The target is an archaeal protein of the gamma carbonic anhydrase family, possibly a single domain of it. Its site combines a partly hydrophobic stretch of loops and strands with a neighboring helix, and includes several basic side chains.

Target sequence: MKLSYKDKQPTISNAFFVAKNASIIGDVRLRNDTMVFFNAVLRGEDKPVVVEERSAVLDNAFVEGSRIGGGSLISHGATVHFAEIGEKVLIGIGAIVLDECIINQGAVIGAGAVVLSGTEVGENSLYTGVPAEKVKNIQGEKRVNTALASLREKCKHYHES

The starting design, a 75-residue minibinder: SEEAEAAFVERLRQGPNPERLIRYVRRRAYPFLRDALIAELREALERGDAEDAVDILYVLFGYPPDFAELLEVLN

Predicted starting complex, target first:
């Protein structure tokens, strides 16, 4: 479902997959080869949502007023609220990224973690917990690339009935 | 702990049977990342890349693994 909000409307480039039951509201920009899965909600009212090339927003995720850097993964049920997500980032299942966070390239946010407002997560860092804290350095790109490749393969098998 | 993690890494370098670990992790990993990352975990274990295997475990659990428990699974 695509909805305009005032004069703001979705802009979808050559997306790889956009589920029909995803809610795409207002100024939402989906770049090339992006994937938006079932029941995801992307809300670009006060600030645009930008999903850069090859990134995926998975089932039941909520993204509002945020930029998602290229080749990144917003996992199932995650919330990204007025934040900046870098390239090759993995936001874990059910994780919450709050206002004015900066999640730098190659970072991994653990499942169920809560990244408090204004936190800057360094490149190639693993943060977990509530509140989220750094646990170690990690090569997030390797993990995200594996997940995204698997998702792209699955998308080839979703067809209109 | 760092000590339990180091012991686990050392045990991995001794050439564990990966199937016990894979079976244990499969029951505890989050579903959507599970299949693709478990395949990578198996490959890392088969090639003896303990560092990569540990990184994959951190992602599969979504929080720091209980390495003492994982070590027991291998033994």
């Amino acid at each position: 479902m695509k909805l305009s909000y005032k004069d703001k409307q979705p802009t979808i480039s050559n997306a790889f997959f956009v589920a029909k039951n995803a809610s795409i509201i207002g100024d939402v920009r989906l770049r090339n080869d992006t994937m938006v899965f079932f029941n995801a909600v992307l809300r670009g009212e006060d600030k645009p949502v930008v999903v850069e090339e090859r990134s995926a927003v998975l089932d039941n995720a909520f993204v509002e007023g945020s930029r998602i850097g290229g080749g990144s993964l917003i996992s199932h049920g995650a919330t990204v609220h007025f934040a900046e997500i870098g390239e090759k980032v993995l936001i874990g299942i059910g994780a919450i990224v709050l206002d004015e966070c900066i999640i730098n390239q190659g970072a991994v946010i653990g499942a169920g973690a809560v990244v408090l407002s204004g936190t800057e997560v360094g490149e190639n860092s693993l943060y977990t917990g509530v509140p989220a804290e750094k646990v170690k350095n990690i090569q997030g790109e390797k993990r995200v690339n594996t997940a995204l490749a698997s998702l792209r393969e699955k998308c080839k098998h979703y067809h209109e009935s | 702990s760092e000590e339990a993690e180091a012991a686990f890494v050392e045990r991995l370098r001794q050439g564990p049977n990966p199937e016990r670990l894979i079976r244990y992790v499969r029951r505890r990993a989050y579903p959507f990342l599970r299949d693709a990352l478990i395949a990578e975990l198996r490959e890392a274990l088969e090639r003896g890349d303990a560092e990569d295997a540990v990184d994959i475990l951190y992602v599969l659990f979504g929080y720091p693994p209980d390495f003492a428990e994982l070590l027991e699974v291998l033994n």

All structures and outcomes here are computed predictions of binding, and none comes from an assay. Each trial makes several swaps in the binder and is compared with the baseline, the best design up to that point.

## Trial 1: D52E+D55A

Binder Asp52 forms salt bridges with target Lys142 and Arg143, while binder Asp55 pairs with target Lys136 and rests against Ile138. The variant is strongly disfavored by the calculation, and no reliable pose emerges. Removing one carboxylate and extending the other probably upsets the charge pairing along this basic stretch.

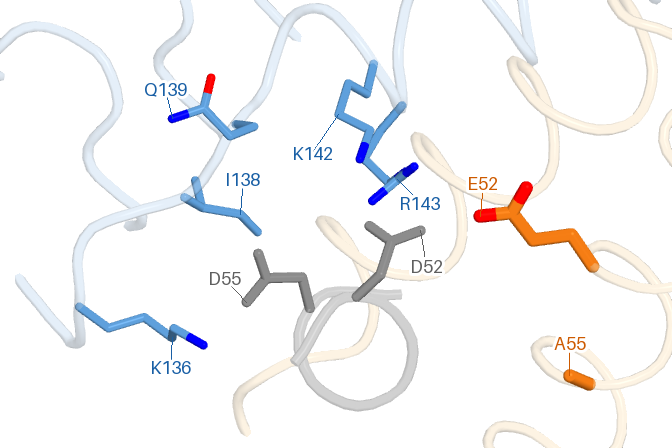
D52E and D55A overlaid on the baseline pose near target Lys136, Lys142 and Arg143, with old side chains gray, new ones orange and target residues blue. Throughout, dashed lines are the polar contacts of just the one model drawn; a bond that most other predictions lack is treated as absent in the text.

## Trial 2: A36L+D55Q

Binder Ala36 only grazes target Thr146 and Ser150; Asp55 pairs with target Lys136. Predicted affinity is lower. Leu36 reaches target Thr146 and Ala147, and Gln55 hydrogen-bonds to the backbone of Gln139. The salt bridge at 55 is gone, however, as is the backbone hydrogen bond from binder Gly62 to target Ala111, and these losses may outweigh the gains.

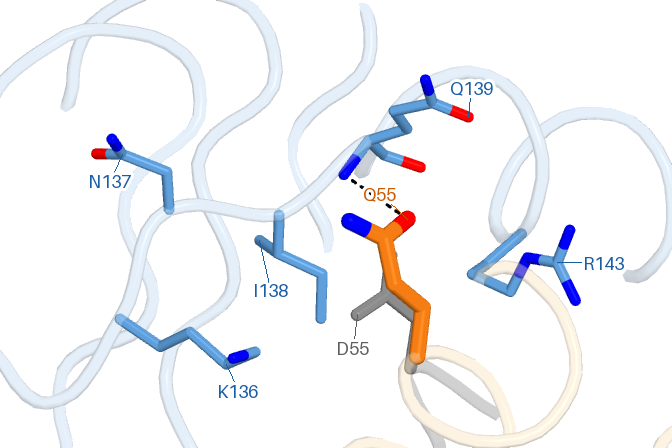
D55Q beside target Lys136, Ile138 and Gln139.

## Trial 3: L33F+L37Y

Binder Leu33, in a loop, scarcely reaches target Leu73 and Ala147, while Leu37, in the third helix, lies against target Arg143 and Thr146. The modelled interface improves, and this variant becomes the baseline. Phe33 settles among target Leu58, Leu73, His76, Ala147 and Leu151. Tyr37 keeps the leucine's contacts and adds a hydrogen bond to the Arg143 backbone. Fuller coverage of hydrophobic surface is a likely reason, though either swap could be responsible.

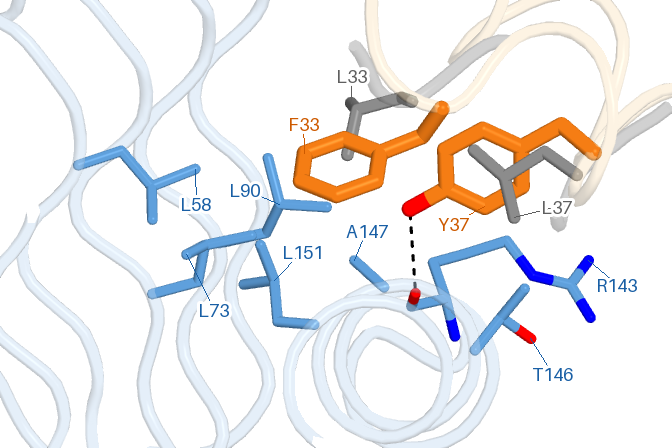
L33F and L37Y among target Leu58, Leu73, Arg143, Thr146 and Leu151.

## Trial 4: F32T+I56R

Binder Phe32 lies against target His76 and Ile93, and Ile56, in the fourth helix, against target Arg143. The result is a far poorer predicted binder that cannot be placed with confidence. Threonine offers much less nonpolar surface, and an arginine facing Arg143 plausibly meets electrostatic repulsion.

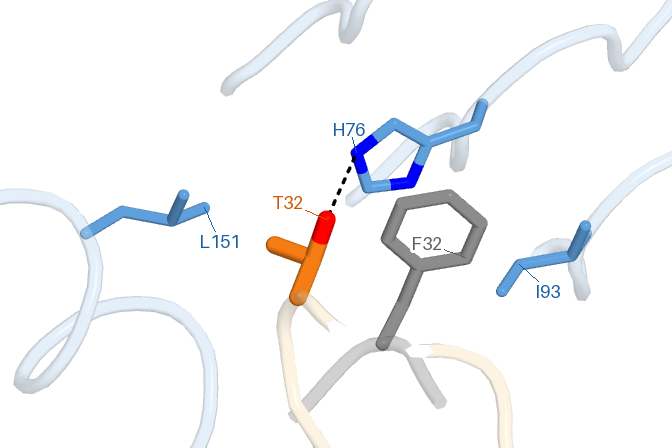
F32T near target His76, Ile93 and Leu151.

## Trial 5: F32R+D55W+P64L

These swaps replace the binder's Phe32 at target His76 and Ile93, its Asp55 at Lys136, and its Pro64 at Val135. The predicted effect is strongly negative, leaving no trustworthy pose. Adding positive charge while removing an acid probably suits this basic site badly, and losing proline may loosen its loop.

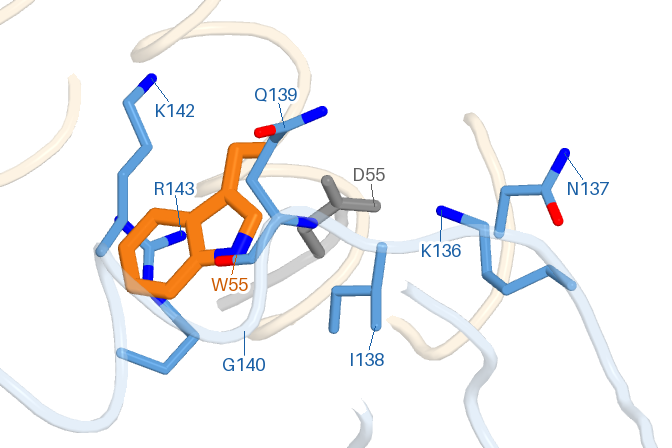
D55W overlaid on the baseline pose near target Lys136, Ile138 and Arg143.

## Trial 6: F33M+Y37M

Binder Phe33 spans the target patch from Leu58 to Leu151, and Tyr37 hydrogen-bonds to the backbone of target Arg143. The modelled interface deteriorates. Met33 touches target Ala147, Ser150 and Leu151 but gives up Leu58, Leu73 and His76; Met37 retains the packing without the hydrogen bond. Replacing both rigid rings with flexible chains may leave a looser fit.

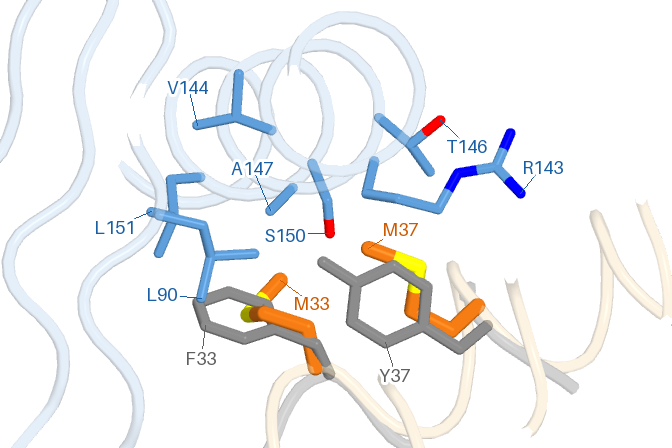
F33M and Y37M along target Arg143, Thr146, Ala147 and Leu151.

## Trial 7: F33M+I56W

Binder Phe33 again starts in its hydrophobic patch, while Ile56 contacts only target Arg143. This pair is favored by the calculation and is carried forward. Met33 touches target Ala147 and Leu151, and Trp56 spreads across Lys142, Arg143 and Thr146. Binder Glu5 gains a salt bridge to target Lys136, and Asp55 takes over from Glu40 in pairing with Arg143. Since F33M also appeared in the disfavored trial 6, tryptophan is the likelier contributor: its broad ring suits the long stems of lysine and arginine.

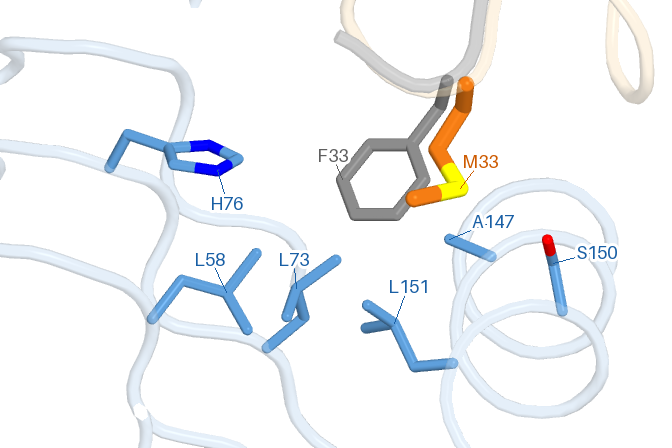
F33M near target Leu73, Ala147 and Leu151.

## Trial 8: Y37F+R47K+D55E

Binder Tyr37 touches target Thr146 and bonds to the Arg143 backbone, Arg47 sits near the like-charged target Lys142, and Asp55 pairs with target Lys136 and Arg143. Predicted affinity is higher, so all three swaps enter the baseline. Phe37 lies on target Thr146 and Ala147, and Lys47 makes no lasting contact. Glu55 loses Lys136 but keeps the Arg143 salt bridge and reaches the backbone of Gln139. Less repulsion and a longer acid may both help; the tyrosine's hydrogen bond appears dispensable.

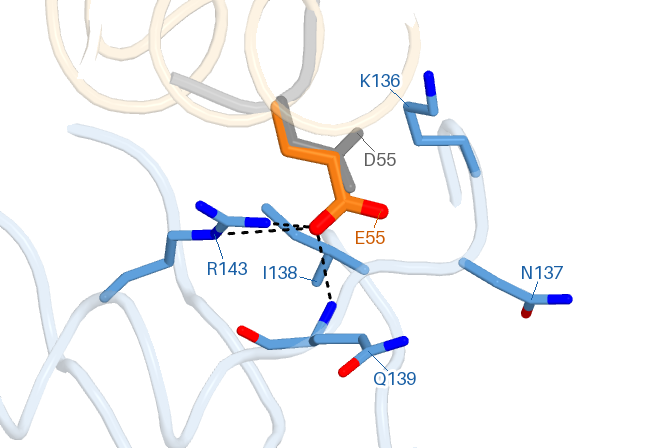
D55E among target Lys136, Ile138, Gln139 and Arg143.

## Trial 9: D52Q+E55T

Binder Asp52 pairs with target Lys142 and Arg143, and Glu55 with Arg143. Predicted affinity falls sharply, with no dependable pose. Both replacements are polar but neutral, which suggests that hydrogen-bonding ability cannot stand in for negative charge across this pair.

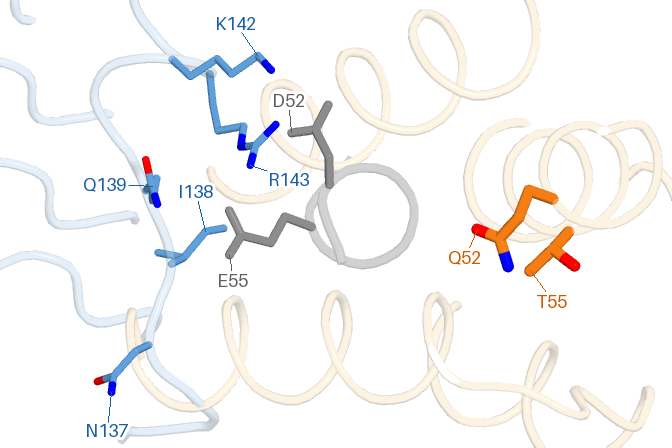
D52Q and E55T overlaid on the baseline pose near target Gln139, Lys142 and Arg143.

## Trial 10: E5M+A36L

Binder Glu5, in the first helix, pairs with target Lys136, and Ala36 just brushes target Thr146 and Ser150. The calculation disfavors the variant. Met5 has no stable partner, although binder Glu55 picks up Lys136. Leu36 touches target Thr146, while the binder's Phe37 loses that contact, Tyr30 leaves Ile93 and Phe32 leaves Ser75. As in trial 2, leucine at 36 accompanies losses elsewhere, so its bulk may displace its neighbors.

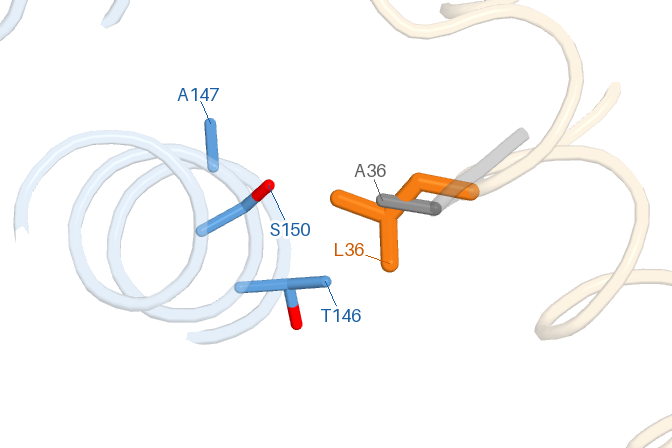
A36L facing target Thr146, Ala147 and Ser150.

## Trial 11: M33A+W56I

Binder Met33 covers target Ala147, Ser150 and Leu151, and Trp56 covers Lys142, Arg143 and Thr146. The variant is a poorer predicted binder. Ala33 retains only Ala147, and Ile56 only Arg143. Binder Phe32, Phe37 and Glu40 find new contacts, but apparently not enough to make up for the two smaller side chains.

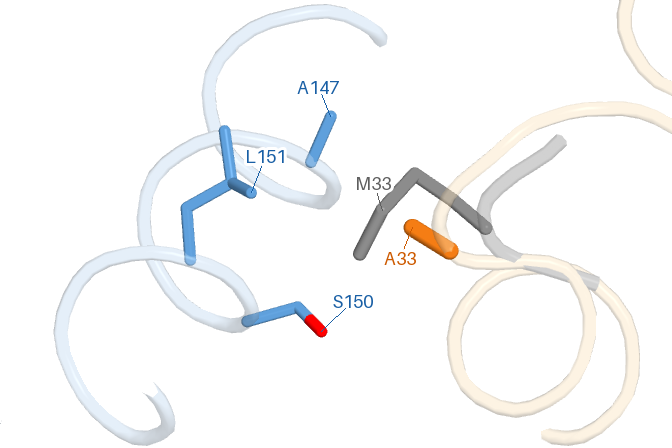
M33A facing target Ala147, Ser150 and Leu151.

## Trial 12: F32L+M33K

In this baseline, binder Phe32 nestles among target Leu58, Leu73, Ser75 and Ile93, with Met33 on Ala147, Ser150 and Leu151. The modelled interface deteriorates severely, and the pose becomes uncertain. Lysine would bring a charge to a largely nonpolar surface, and leucine may fill the ring's space incompletely.

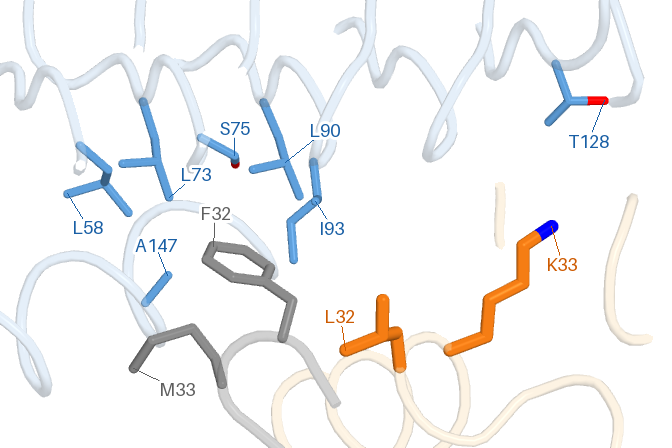
F32L and M33K overlaid on the baseline pose near target Leu58, Leu73, Ile93 and Ala147.

## Trial 13: Y30T+F32E+W56I

Binder Tyr30 rests on target Ile93, Phe32 occupies the adjoining leucine patch, and Trp56 lies across the target helix. The calculation strongly disfavors this combination. Thr30 loses steady contact, and Ile56 touches only target Arg143. Glu32 hydrogen-bonds to target Ser75 and the Ile93 backbone but abandons Leu58 and Leu73. The new polar bonds seem a poor exchange for three aromatic side chains.

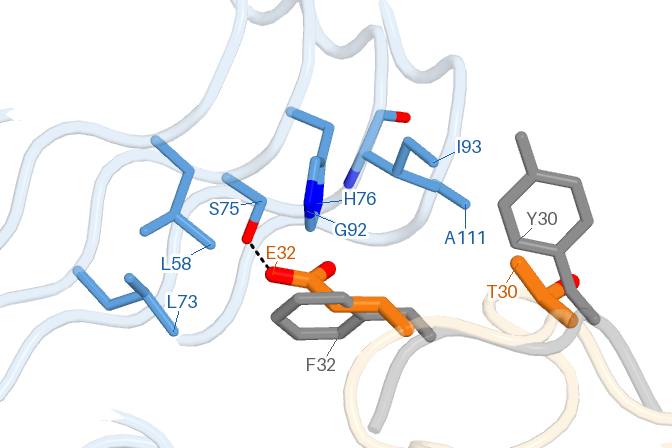
Y30T and F32E near target Leu73, Ser75, His76 and Ile93.

## Trial 14: F32D+E55I+G62N

Binder Phe32 sits on the target leucines, Glu55 pairs with target Arg143, and Gly62 makes a backbone-to-backbone hydrogen bond with target Ala111. Predicted affinity is much lower, and no convincing pose is found. The swaps put an acid on nonpolar surface and a nonpolar group beside arginine, probably mismatching both regions.

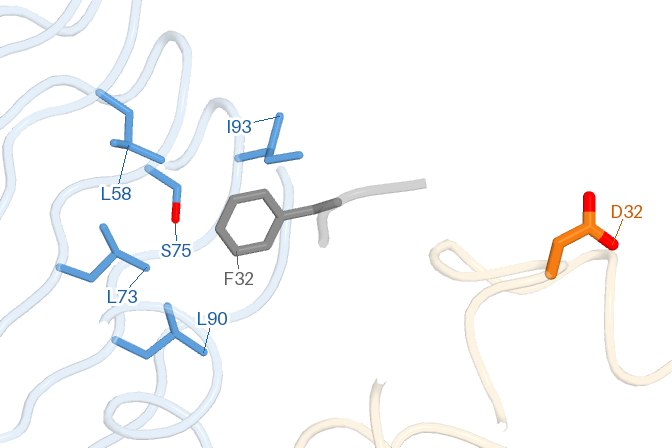
F32D overlaid on the baseline pose near target Leu58, Leu73 and Ile93.

## Trial 15: M33L+G62N

Binder Met33 touches target Ala147, Ser150 and Leu151, while Gly62 bonds to the backbone of target Ala111. The predicted effect is negative. Leu33 keeps Ala147 and Leu151. Asn62 touches Ala111 without the backbone bond, and binder Pro64 comes away from target Val135. Glycine may allow a close approach of the loop that asparagine hinders.

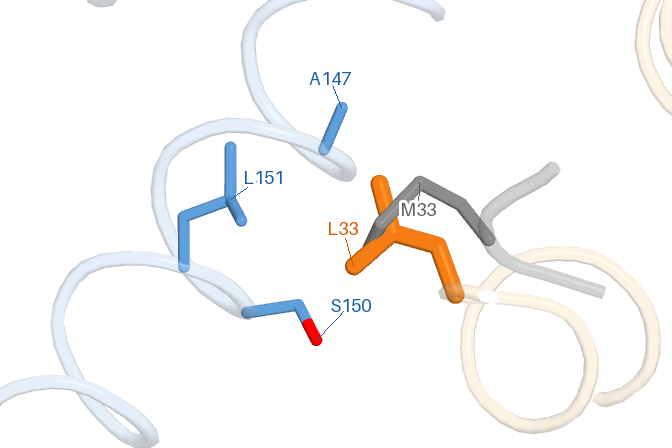
M33L beside target Ala147, Ser150 and Leu151.

## Trial 16: F32R+E55N

Binder Phe32 contacts target Leu58, Leu73, Ser75 and Ile93; Glu55 engages Ile138, Gln139 and Arg143. This is a much poorer predicted binder, without a reliable placement. As in trial 5, a positive charge at the hydrophobic patch comes with the loss of an acid at the basic one, and either could be costly.

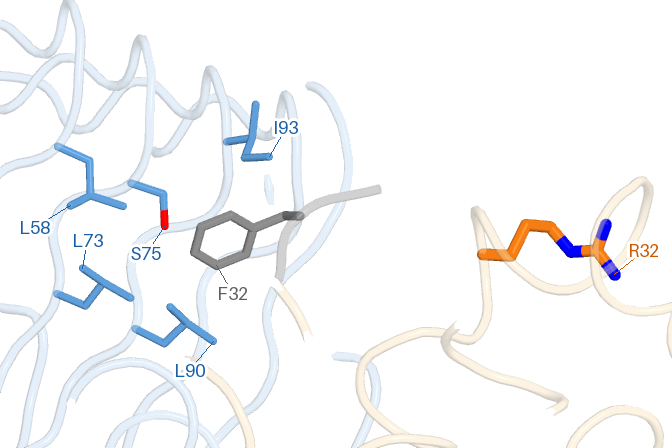
F32R overlaid on the baseline pose near target Leu58, Leu73 and Ile93.

## Trial 17: Y30P+M33L+A36F

Binder Tyr30 contacts target Ile93, Met33 lies on the target helix around Ala147, and Ala36 lightly meets Thr146 and Ser150. The modelled interface deteriorates greatly, and no pose can be trusted. Proline may reshape the loop, and phenylalanine may be too large at 36, but there are no new contacts to test either idea.

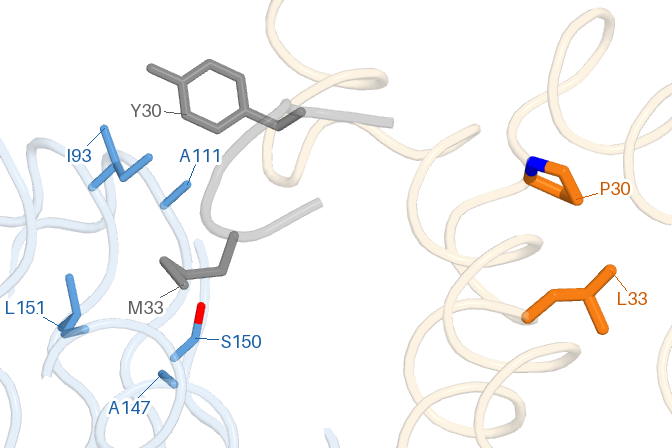
Y30P and M33L overlaid on the baseline pose near target Ile93, Ala147 and Leu151.

## Trial 18: E40D+Y58N

Binder Glu40 makes only glancing contact with target Thr146, whereas Tyr58 lies over target Leu126, Val135 and Lys136. The predicted effect is large and negative, with the pose left unresolved. Given how little Glu40 touches, losing the aromatic cover on these target strands is the more probable cause.

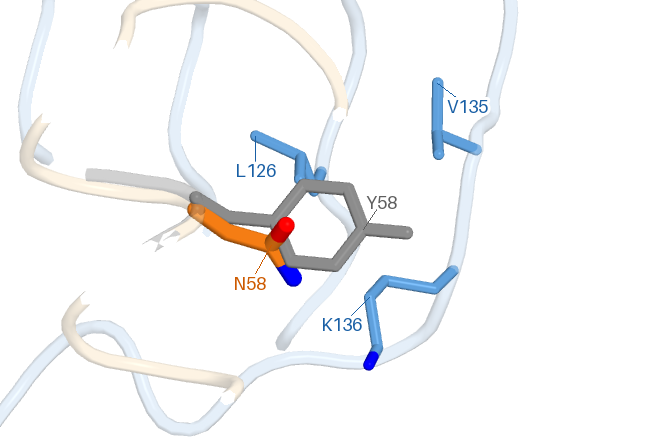
Y58N overlaid on the baseline pose near target Leu126, Val135 and Lys136.

## Trial 19: Y30F+F32V

Binder Tyr30 touches target Ile93, and Phe32 reaches Leu58, Leu73, Ser75 and Ile93. Predicted affinity is lower. Phe30 keeps Ile93 and adds target Ala111, but Val32 contacts only His76 and Ile93. Valine is nonpolar yet seems too short to reach the leucines.

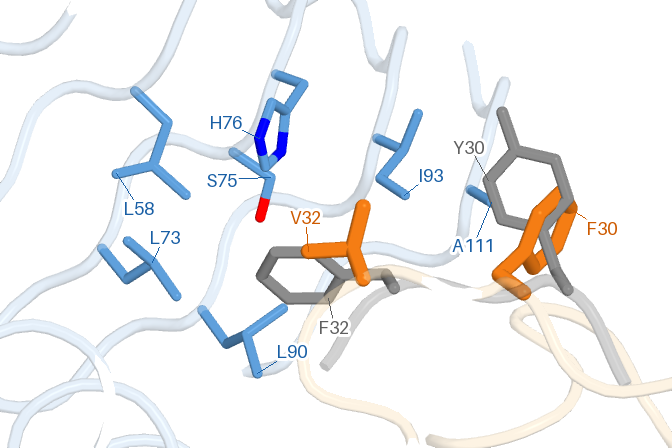
Y30F and F32V among target Leu58, Leu73, His76, Ile93 and Ala111.

## The final design and what the target wants

The best design is the baseline set in trial 8, differing from the start by L33M+L37F+R47K+D55E+I56W. It is a far better predicted binder than the starting design, and its interface is modelled with confidence.

Final sequence: SEEAEAAFVERLRQGPNPERLIRYVRRRAYPFMRDAFIAELREALEKGDAEDAVEWLYVLFGYPPDFAELLEVLN

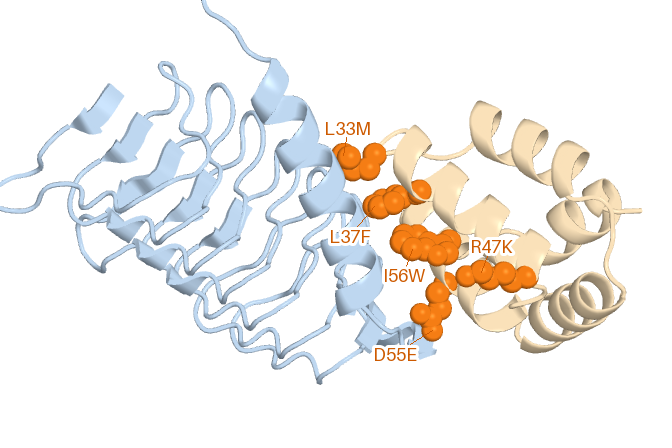
The final complex, with the target pale blue, the binder pale orange and side chains that differ from the start as orange spheres.

Because swaps always came in groups, preferences at single positions remain inferences. On the target's hydrophobic patch, the predictions favor phenylalanine at binder position 32, reaching Leu58, Leu73 and Ile93; every variant replacing it is disfavored. They also favor an aromatic ring at 30 and a sizeable nonpolar residue, methionine or phenylalanine, at 33.

Along the target helix, they favor an aromatic residue at binder position 37, a small one at 36, and tryptophan at 56 across Lys142 and Arg143. Those basic residues are best met by aspartate at 52 and an acid at 55, glutamate in the best design, with binder Glu5 pairing with target Lys136. Binder Tyr58 and Pro64 cover the target strands, while Gly62 supplies the backbone bond to target Ala111.

The predictions weigh against charges at binder positions 32 and 33, bulk at 36, neutral residues in place of the acids, arginine facing the target's basic stretch, and small side chains in place of the rings at 32, 56 and 58.